# Tuning a minibinder against bacterial tRNA-specific adenosine deaminase

The target is bacterial tRNA-specific adenosine deaminase, the enzyme that converts adenosine to inosine at the wobble position of tRNA. The site spans several strands and their neighbouring loops and helices, and mixes valines and tyrosines with charged side chains. The binder is a helical minibinder of 94 residues.

Target sequence: MKRALHQAKQGLMRDEVPVGVVLYHEPLSRVIFEGHNLTQTLNTPLAHAEMLAIQEGLRALKAPFLTDCTLYVTLEPCAFCAAGLILSRVGRVVFGAYNPKGGALVHGPHLFDTSPSFAPSYVGGVREDEAGQLLQTFFQQKRKASPEAPDFGPWGG

Starting binder: MSKKEKEKKERERKEAIKQMKNFKKDLERKAKMKGLPVEEVFGEEELENFLALARFYLPLPPAKDYEDLLEKFKEKGYDPRKLYYEIMKEVEKL

Modelled complex:
């Protein structure tokens, strides 16, 4: 989780939503991808950290599935990313902050529990206070820059 | 704490049982993959994941962050991995 938080901090400094990710290959004991949210940089709502990690992981491993990988992410995945994690067969997801508004694992549609076939295992709340602080800082900065902006707490949805 | 916040926290607590059962399966799978006893694959990353769940079962020492939590266990001379075996006895009843 610590490296994923470092990537989230890099995102914060680039005015991106501070969501960081690390994709770890368990058999080789190696990080194969680390990155952060790029929705602003790439001008697309689809450039979530988890999706970047899935696509790069499949490319780098030259594999159809990420079965032996653990994905660390600083925020509970949304439904879009949760579906991608199911399709890519990521073995385990470890997330930081819960996302009551936009999350899809513990909150929302519970996609890992309702999948008709494979679903990753998951652990949530890992360093959640640190992950939450980065998100709080980002959304507070957005309110100062646009005082009439909507309230995004707790976290984006 | 608002009613909505209390409901969200209660949901997170209920899901912790399922997550802890999955953590056990994942730790045992890692041990089998490596050909090692569970104790040998219970490294710092797995301990961090475990302690994030253990707070729903037992009170942990108050700490500002994860490193401070580990230091508090060291100060008491207590190996936090021992909590795993205590908690797993209770989880298997659920």
């Amino acid at each position: 989780m610590k490296r994923a938080l470092h990537q989230a901090k890099q995102g914060l400094m680039r005015d991106e939503v501070p969501v960081g990710v690390v994709l770890y290959h368990e058999p080789l004991s190696r990080v194969i991808f680390e990155g952060h949210n790029l929705t602003q940089t790439l001008n697309t709502p689809l450039a979530h950290a988890e999706m970047l990690a899935i696509q790069e992981g499949l490319r780098a491993l030259k594999a159809p599935f990420l079965t032996d990988c653990t994905l660390y992410v600083t925020l509970e995945p949304c439904a879009f990313c949760a579906a991608g994690l199911i399709l890519s067969r990521v073995g385990r997801v470890v997330f930081g902050a819960y996302n009551p508004k936009g999350g899809a694992l513990v909150h929302g549609p519970h996609l890992f529990d309702t999948s008709p076939s494979f679903a990753p295992s998951y652990v949530g709340g890992v360093r959640e206070d640190e992950a939450g602080q980065l998100l709080q800082t980002f959304f507070q900065q957005k309110r100062k820059a646009s005082p009439e902006a909507p309230d995004f707490g707790p976290w984006g949805g | 704490m608002s009613k909505k916040e209390k409901e969200k926290k209660e949901r997170e607590r209920k899901e912790a049982i399922k997550q802890m059962k999955n953590f056990k399966k994942d730790l045992e799978r890692k041990a089998k993959m490596k050909g090692l006893p569970v104790e040998e694959v219970f490294g710092e990353e797995e301990l961090e994941n475990f302690l994030a769940l253990a707070r729903f079962y037992l009170p942990l020492p108050p700490a500002k962050d994860y490193e401070d939590l580990l230091e508090k266990f060291k100060e008491k001379g207590y190996d936090p991995r021992k909590l795993y075996y205590e908690i797993m006895k209770e989880v298997e009843k659920l």

All structures and changes in binding described here are predicted, not measured.

## Design 1: K8L

For K8L, the model expects binding to fall far below that of the starting design. K8, in the binder's first helix, rests against target P100, whereas the leucine variant cannot be placed reliably on the target. Leucine looks a reasonable partner for proline, so that contact alone does not explain the loss.

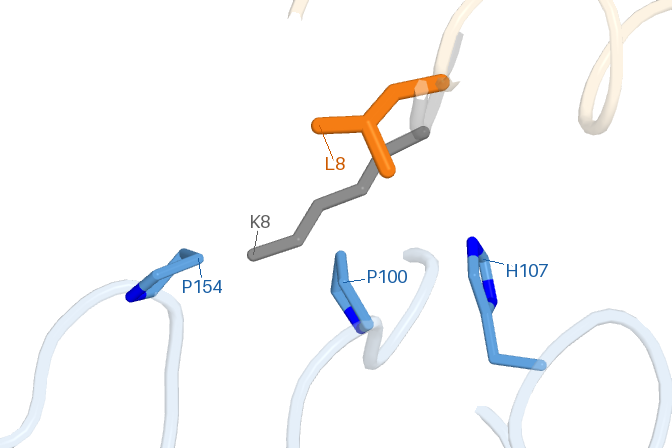
K8L overlaid on the earlier pose, with the old side chain gray, the new one orange, and target P100, H107 and P154 blue. Each close-up shows one of several predicted models, with close polar atoms joined by dashes; a bond that most other predictions lack is treated as absent in the text.

## Design 2: R55F

In this binder, R55F sharply reduces predicted binding. R55, in the second helix, forms a salt bridge with target E128, and with phenylalanine no convincing complex emerges. The likely cost is leaving an acidic side chain without its positive partner.

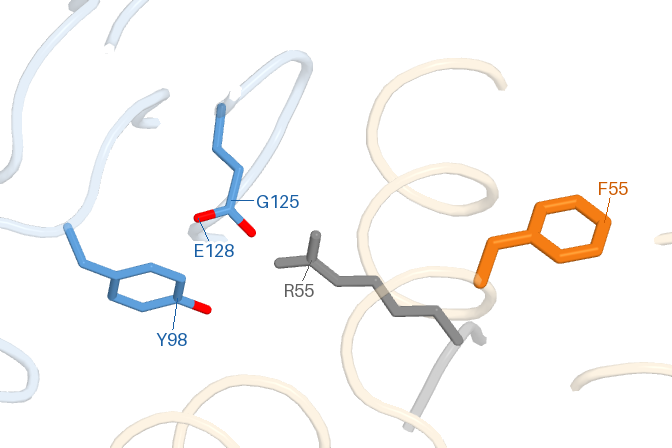
R55F overlaid on the earlier pose, with target Y98, G125 and E128.

## Design 3: Q19N

When you put Q19N into the starting binder, computed affinity falls steeply. From the first helix, Q19 lies against target Y122 and hydrogen bonds to the backbone of target G124. Asparagine keeps the amide but is a methylene shorter, so it may not reach, though the variant's position is too uncertain to tell.

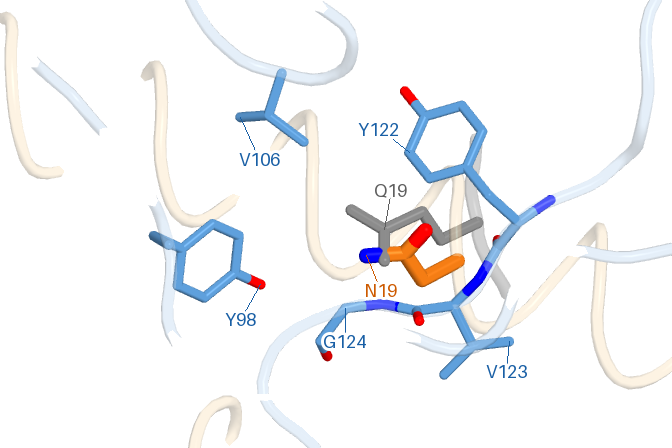
Q19N overlaid on the earlier pose, beside target Y122, V123 and G124.

## Design 4: A52N

The A52N variant is predicted to bind far less strongly than the starting design. A52, in the second helix, sits against target V126, and the variant has no dependable binding mode. A larger, polar side chain probably fits poorly where a methyl group meets a valine.

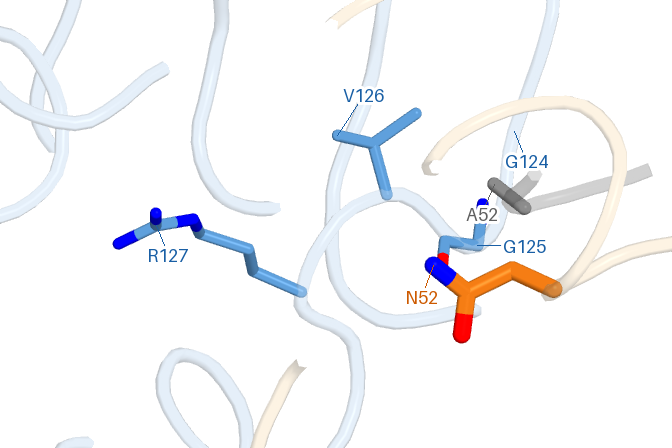
A52N with target G124, G125, V126 and R127.

## Design 5: F23R

With F23R, the model expects a large drop in binding. F23, in the first helix, only grazes target V123, yet arginine leaves the binder without a settled position. So slight a contact explains little, although the ring may help hold the binder's own helices together.

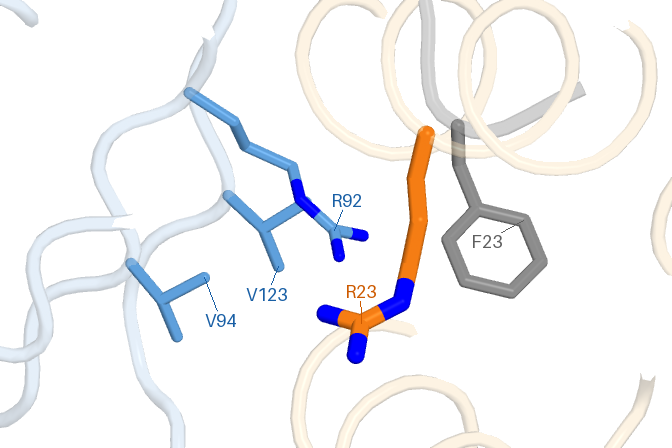
F23R overlaid on the earlier pose, near target R92, V94 and V123.

## Design 6: E12Q

E12Q boosts predicted binding over the starting design. E12, in the first helix, leans on target Y98 but also brings its negative charge close to target E128. Glutamine makes no persistent contact, so the benefit plausibly comes from removing that repulsion.

Elsewhere, binder R55 gains a salt bridge to target D129, and binder E45 and N49 meet target Y72 and V126, respectively. Binder N22 leaves target S121, and binder E67 loses its bridge to target R127. E12Q is carried forward as the best design so far.

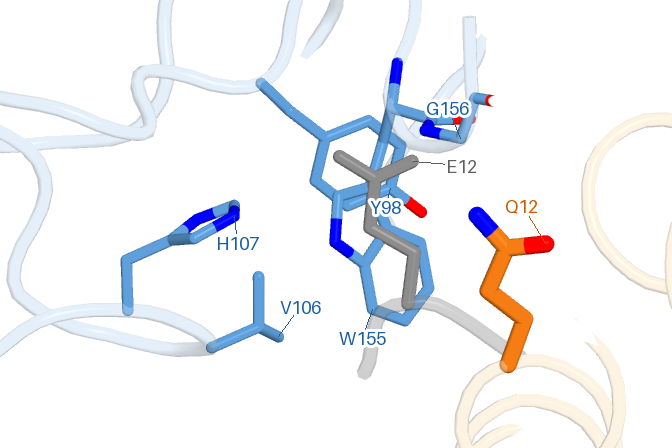
E12Q with target Y98, V106, H107 and W155.

## Design 7: D65E

When you add D65E, modelled affinity falls far below that of E12Q alone. D65 lies in a binder loop against target E130, and with glutamate the complex is no longer well defined. The charge is unchanged, so the extra length may disturb the loop or bring two acids closer together.

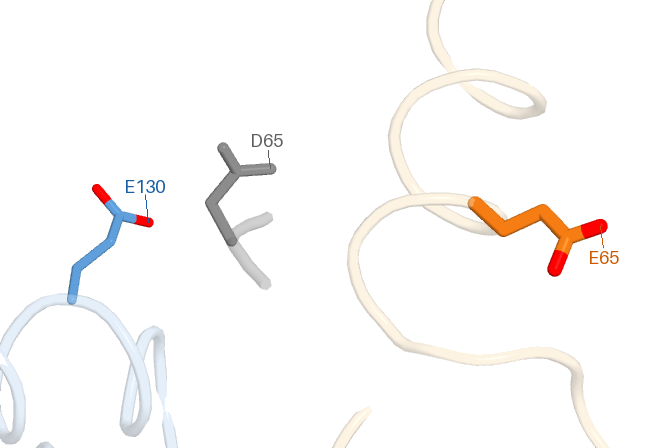
D65E overlaid on the earlier pose, next to target E130.

## Design 8: E48D

The E48D variant is expected to bind much less strongly than the best design so far. E48, in the second helix, lies along target V126 and R127 and forms a salt bridge with that arginine. Aspartate keeps the bridge but loses the packing, which suggests that length matters as well as charge.

Binder M33 also parts from target P27 and D68, and binder K34 loses its hydrogen bond to the backbone of target E26. New contacts from binder E44 to target K2 and from binder R55 to target E128 apparently do not compensate.

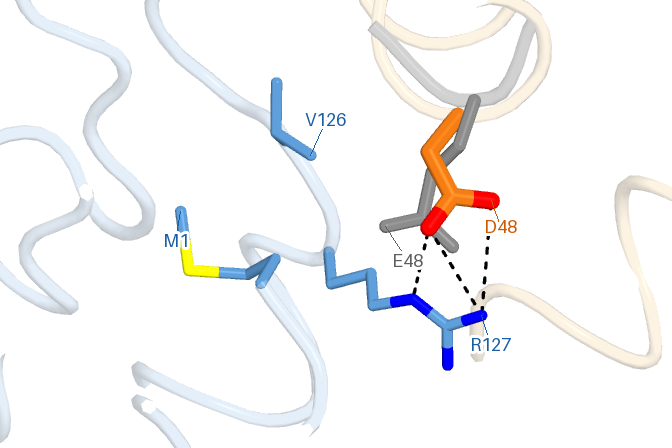
E48D with target M1, V126 and R127.

## Design 9: K30I

For K30I, the model expects binding to rise. K30, in the first helix, forms a salt bridge with target E26, and isoleucine packs against that residue instead. Binder K34 now supplies the bridge and also lies against the glutamate, while binder M33 loses contact with it. The gain may come from adding nonpolar packing while a neighbour takes over the charge pairing. The best design so far becomes E12Q+K30I.

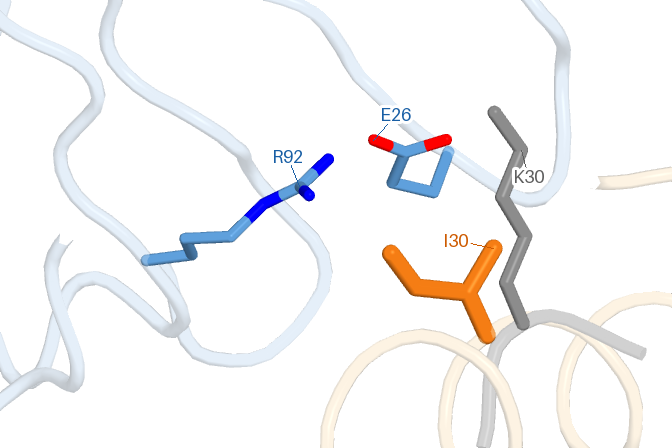
K30I with target E26 and R92.

## Design 10: N49F

In this binder, N49F greatly reduces predicted binding. N49, in the second helix, touches target V126, and the phenylalanine variant finds no reliable fit. A valine might seem to invite a hydrophobic partner, but the ring is perhaps too bulky for the space.

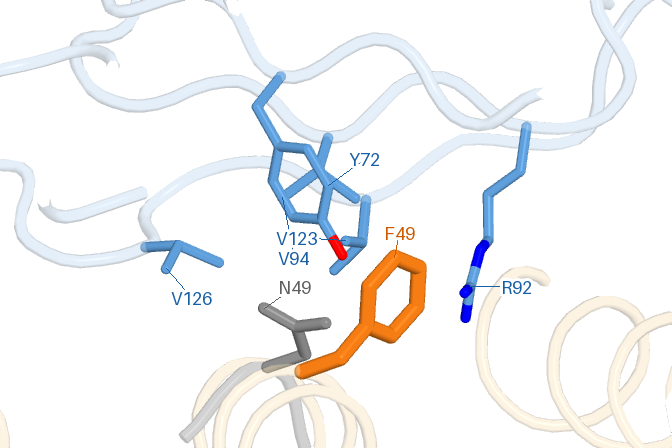
N49F among target Y72, R92, V94, V123 and V126.

## Design 11: A63N

When you put in A63N, computed affinity drops a long way. A63 sits in a binder loop and just brushes target D129, while the asparagine variant cannot be positioned with confidence. The contacts do not account for a loss this large.

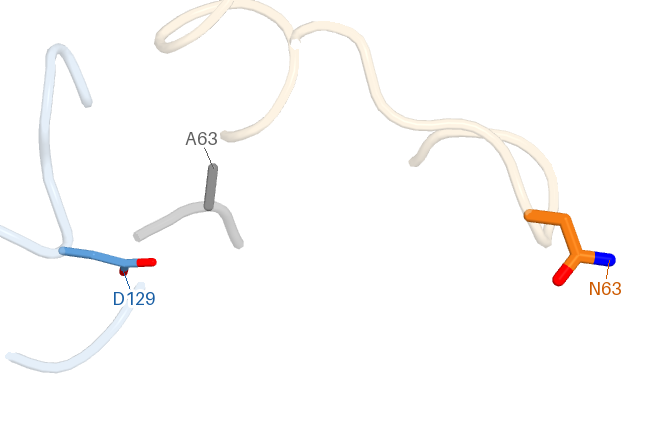
A63N overlaid on the earlier pose, near target D129.

## Design 12: E46P

The E46P variant is predicted to bind far more weakly than the best design so far. E46, in the second helix, pairs with target R92, though it also lies near the like charge of target E26. With proline there is no trustworthy complex. Any relief from repulsion is probably outweighed by losing the salt bridge and straining the helix.

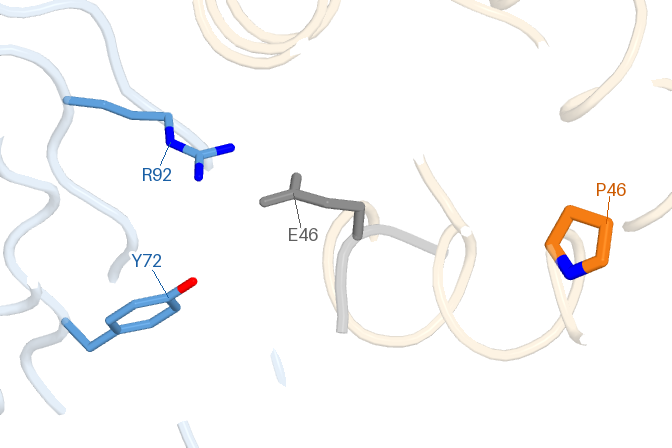
E46P overlaid on the earlier pose, with target Y72 and R92.

## Design 13: Q19D

For Q19D, the model expects binding to fall heavily. The glutamine's contacts with target Y122 and the G124 backbone again give way to an uncertain placement. Aspartate is as short as asparagine and adds a charge, so the two results together suggest that this position needs glutamine's reach.

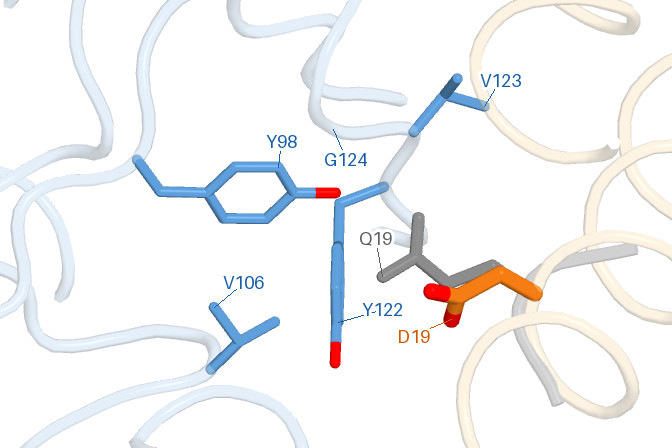
Q19D overlaid on the earlier pose, beside target Y122, V123 and G124.

## Design 14: R55N

R55N cuts predicted binding severely. It removes the arginine that pairs with target E128, and no clear binding mode remains. Asparagine can form hydrogen bonds but is short and neutral, so polarity alone seems insufficient.

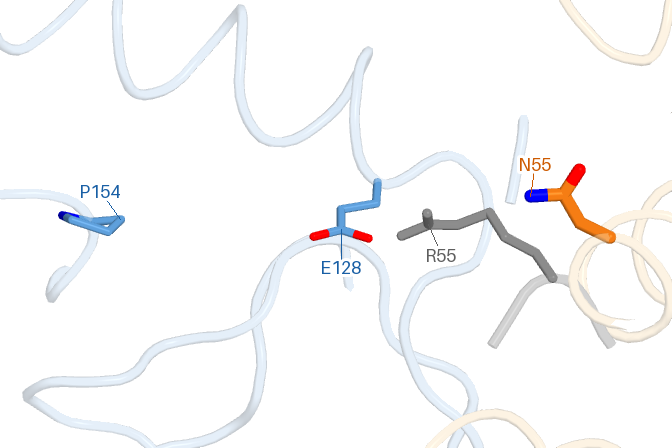
R55N with target E128 and P154.

## Design 15: R55M

When you put in R55M, modelled affinity falls sharply. Methionine offers much of arginine's length but cannot form the salt bridge to target E128, and the binder's placement is doubtful. With aromatic, polar and flexible nonpolar replacements all faring badly, the positive charge is the likeliest requirement.

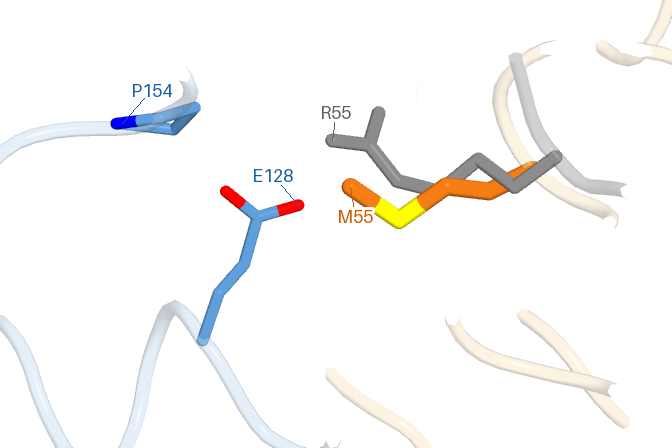
R55M overlaid on the earlier pose, with target E128 and P154.

## Design 16: Y66K

The Y66K variant is expected to bind far less strongly than the best design so far, still E12Q+K30I. In that design Y66, in the third helix, lightly touches target R127 and E130, whereas lysine skims target G125.

The clearer losses are in the first helix: binder E15 leaves target V106, and binder K18 and Q19 lose their hydrogen bonds to target Y122 and G124, respectively. The tyrosine may therefore help set how the whole binder sits.

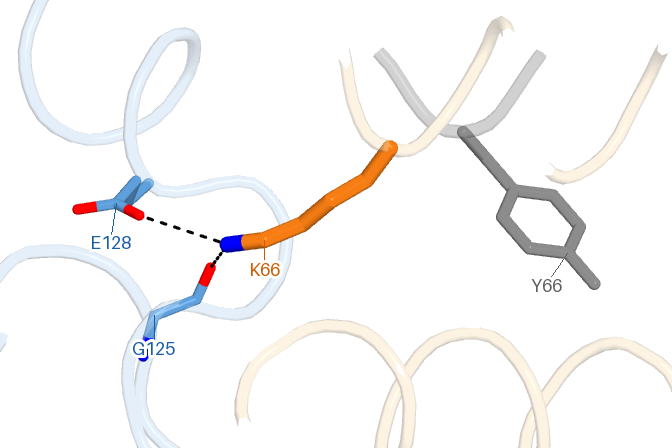
Y66K with the old binder overlaid on the new pose, near target G125 and E128.

## Design 17: F56Y

For F56Y, the model expects binding to rise. F56, in the second helix, rests against target Y98 and W155. Tyrosine instead lies against target E128 and hydrogen bonds to it, and the added hydroxyl plausibly suits that acidic surface. Binder A52 also gains contact with target G125, and the backbone of binder K64 forms a hydrogen bond to target Q133. The replacement is kept.

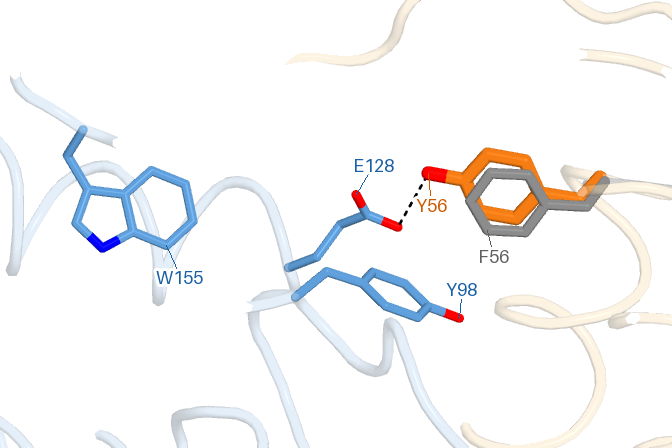
F56Y with target Y98, E128 and W155.

## What this target wants from a binder

The best design overall is E12Q+K30I+F56Y. It is predicted to bind far better than the starting design, and its interface is modelled with confidence.

Final binder: MSKKEKEKKERQRKEAIKQMKNFKKDLERIAKMKGLPVEEVFGEEELENFLALARYYLPLPPAKDYEDLLEKFKEKGYDPRKLYYEIMKEVEKL

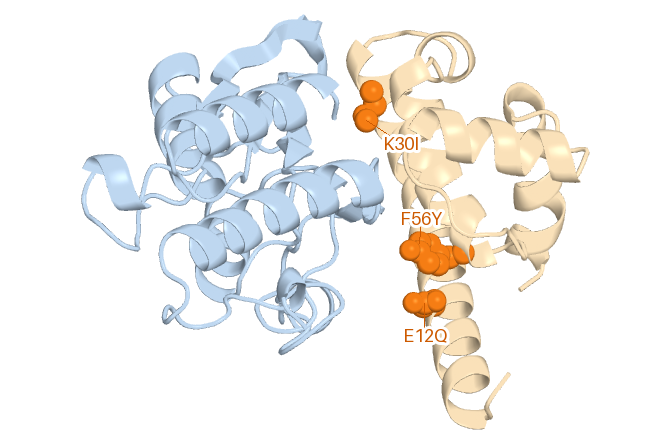
The final complex, with the target pale blue, the binder pale orange and the side chains of E12Q+K30I+F56Y as orange spheres.

Along target Y122 to R127, the predictions favor a close fit. That means binder Q19 reaching the target backbone, a small A52 and a modest N49 against target V126, and an E48 long enough to pack as well as pair with target R127. Binder E15, K18 and L53 also contact this stretch, though none is tested by replacement.

Around target E128 and D129, they favor a positive charge and hydrogen bond donors: arginine at binder position 55, tyrosine at 56, and a neutral glutamine in place of the acid at 12. Near target E26 and R92, they favor isoleucine at binder position 30, with binder K34 and E46 providing the salt bridges.

The predictions argue against shortening binder Q19 or E48, enlarging N49 or A52, neutralizing R55, or putting proline at position 46. They also favor keeping binder K8, F23, A63, D65 and Y66, where contact with the target is limited but each replacement tried carries a large predicted cost.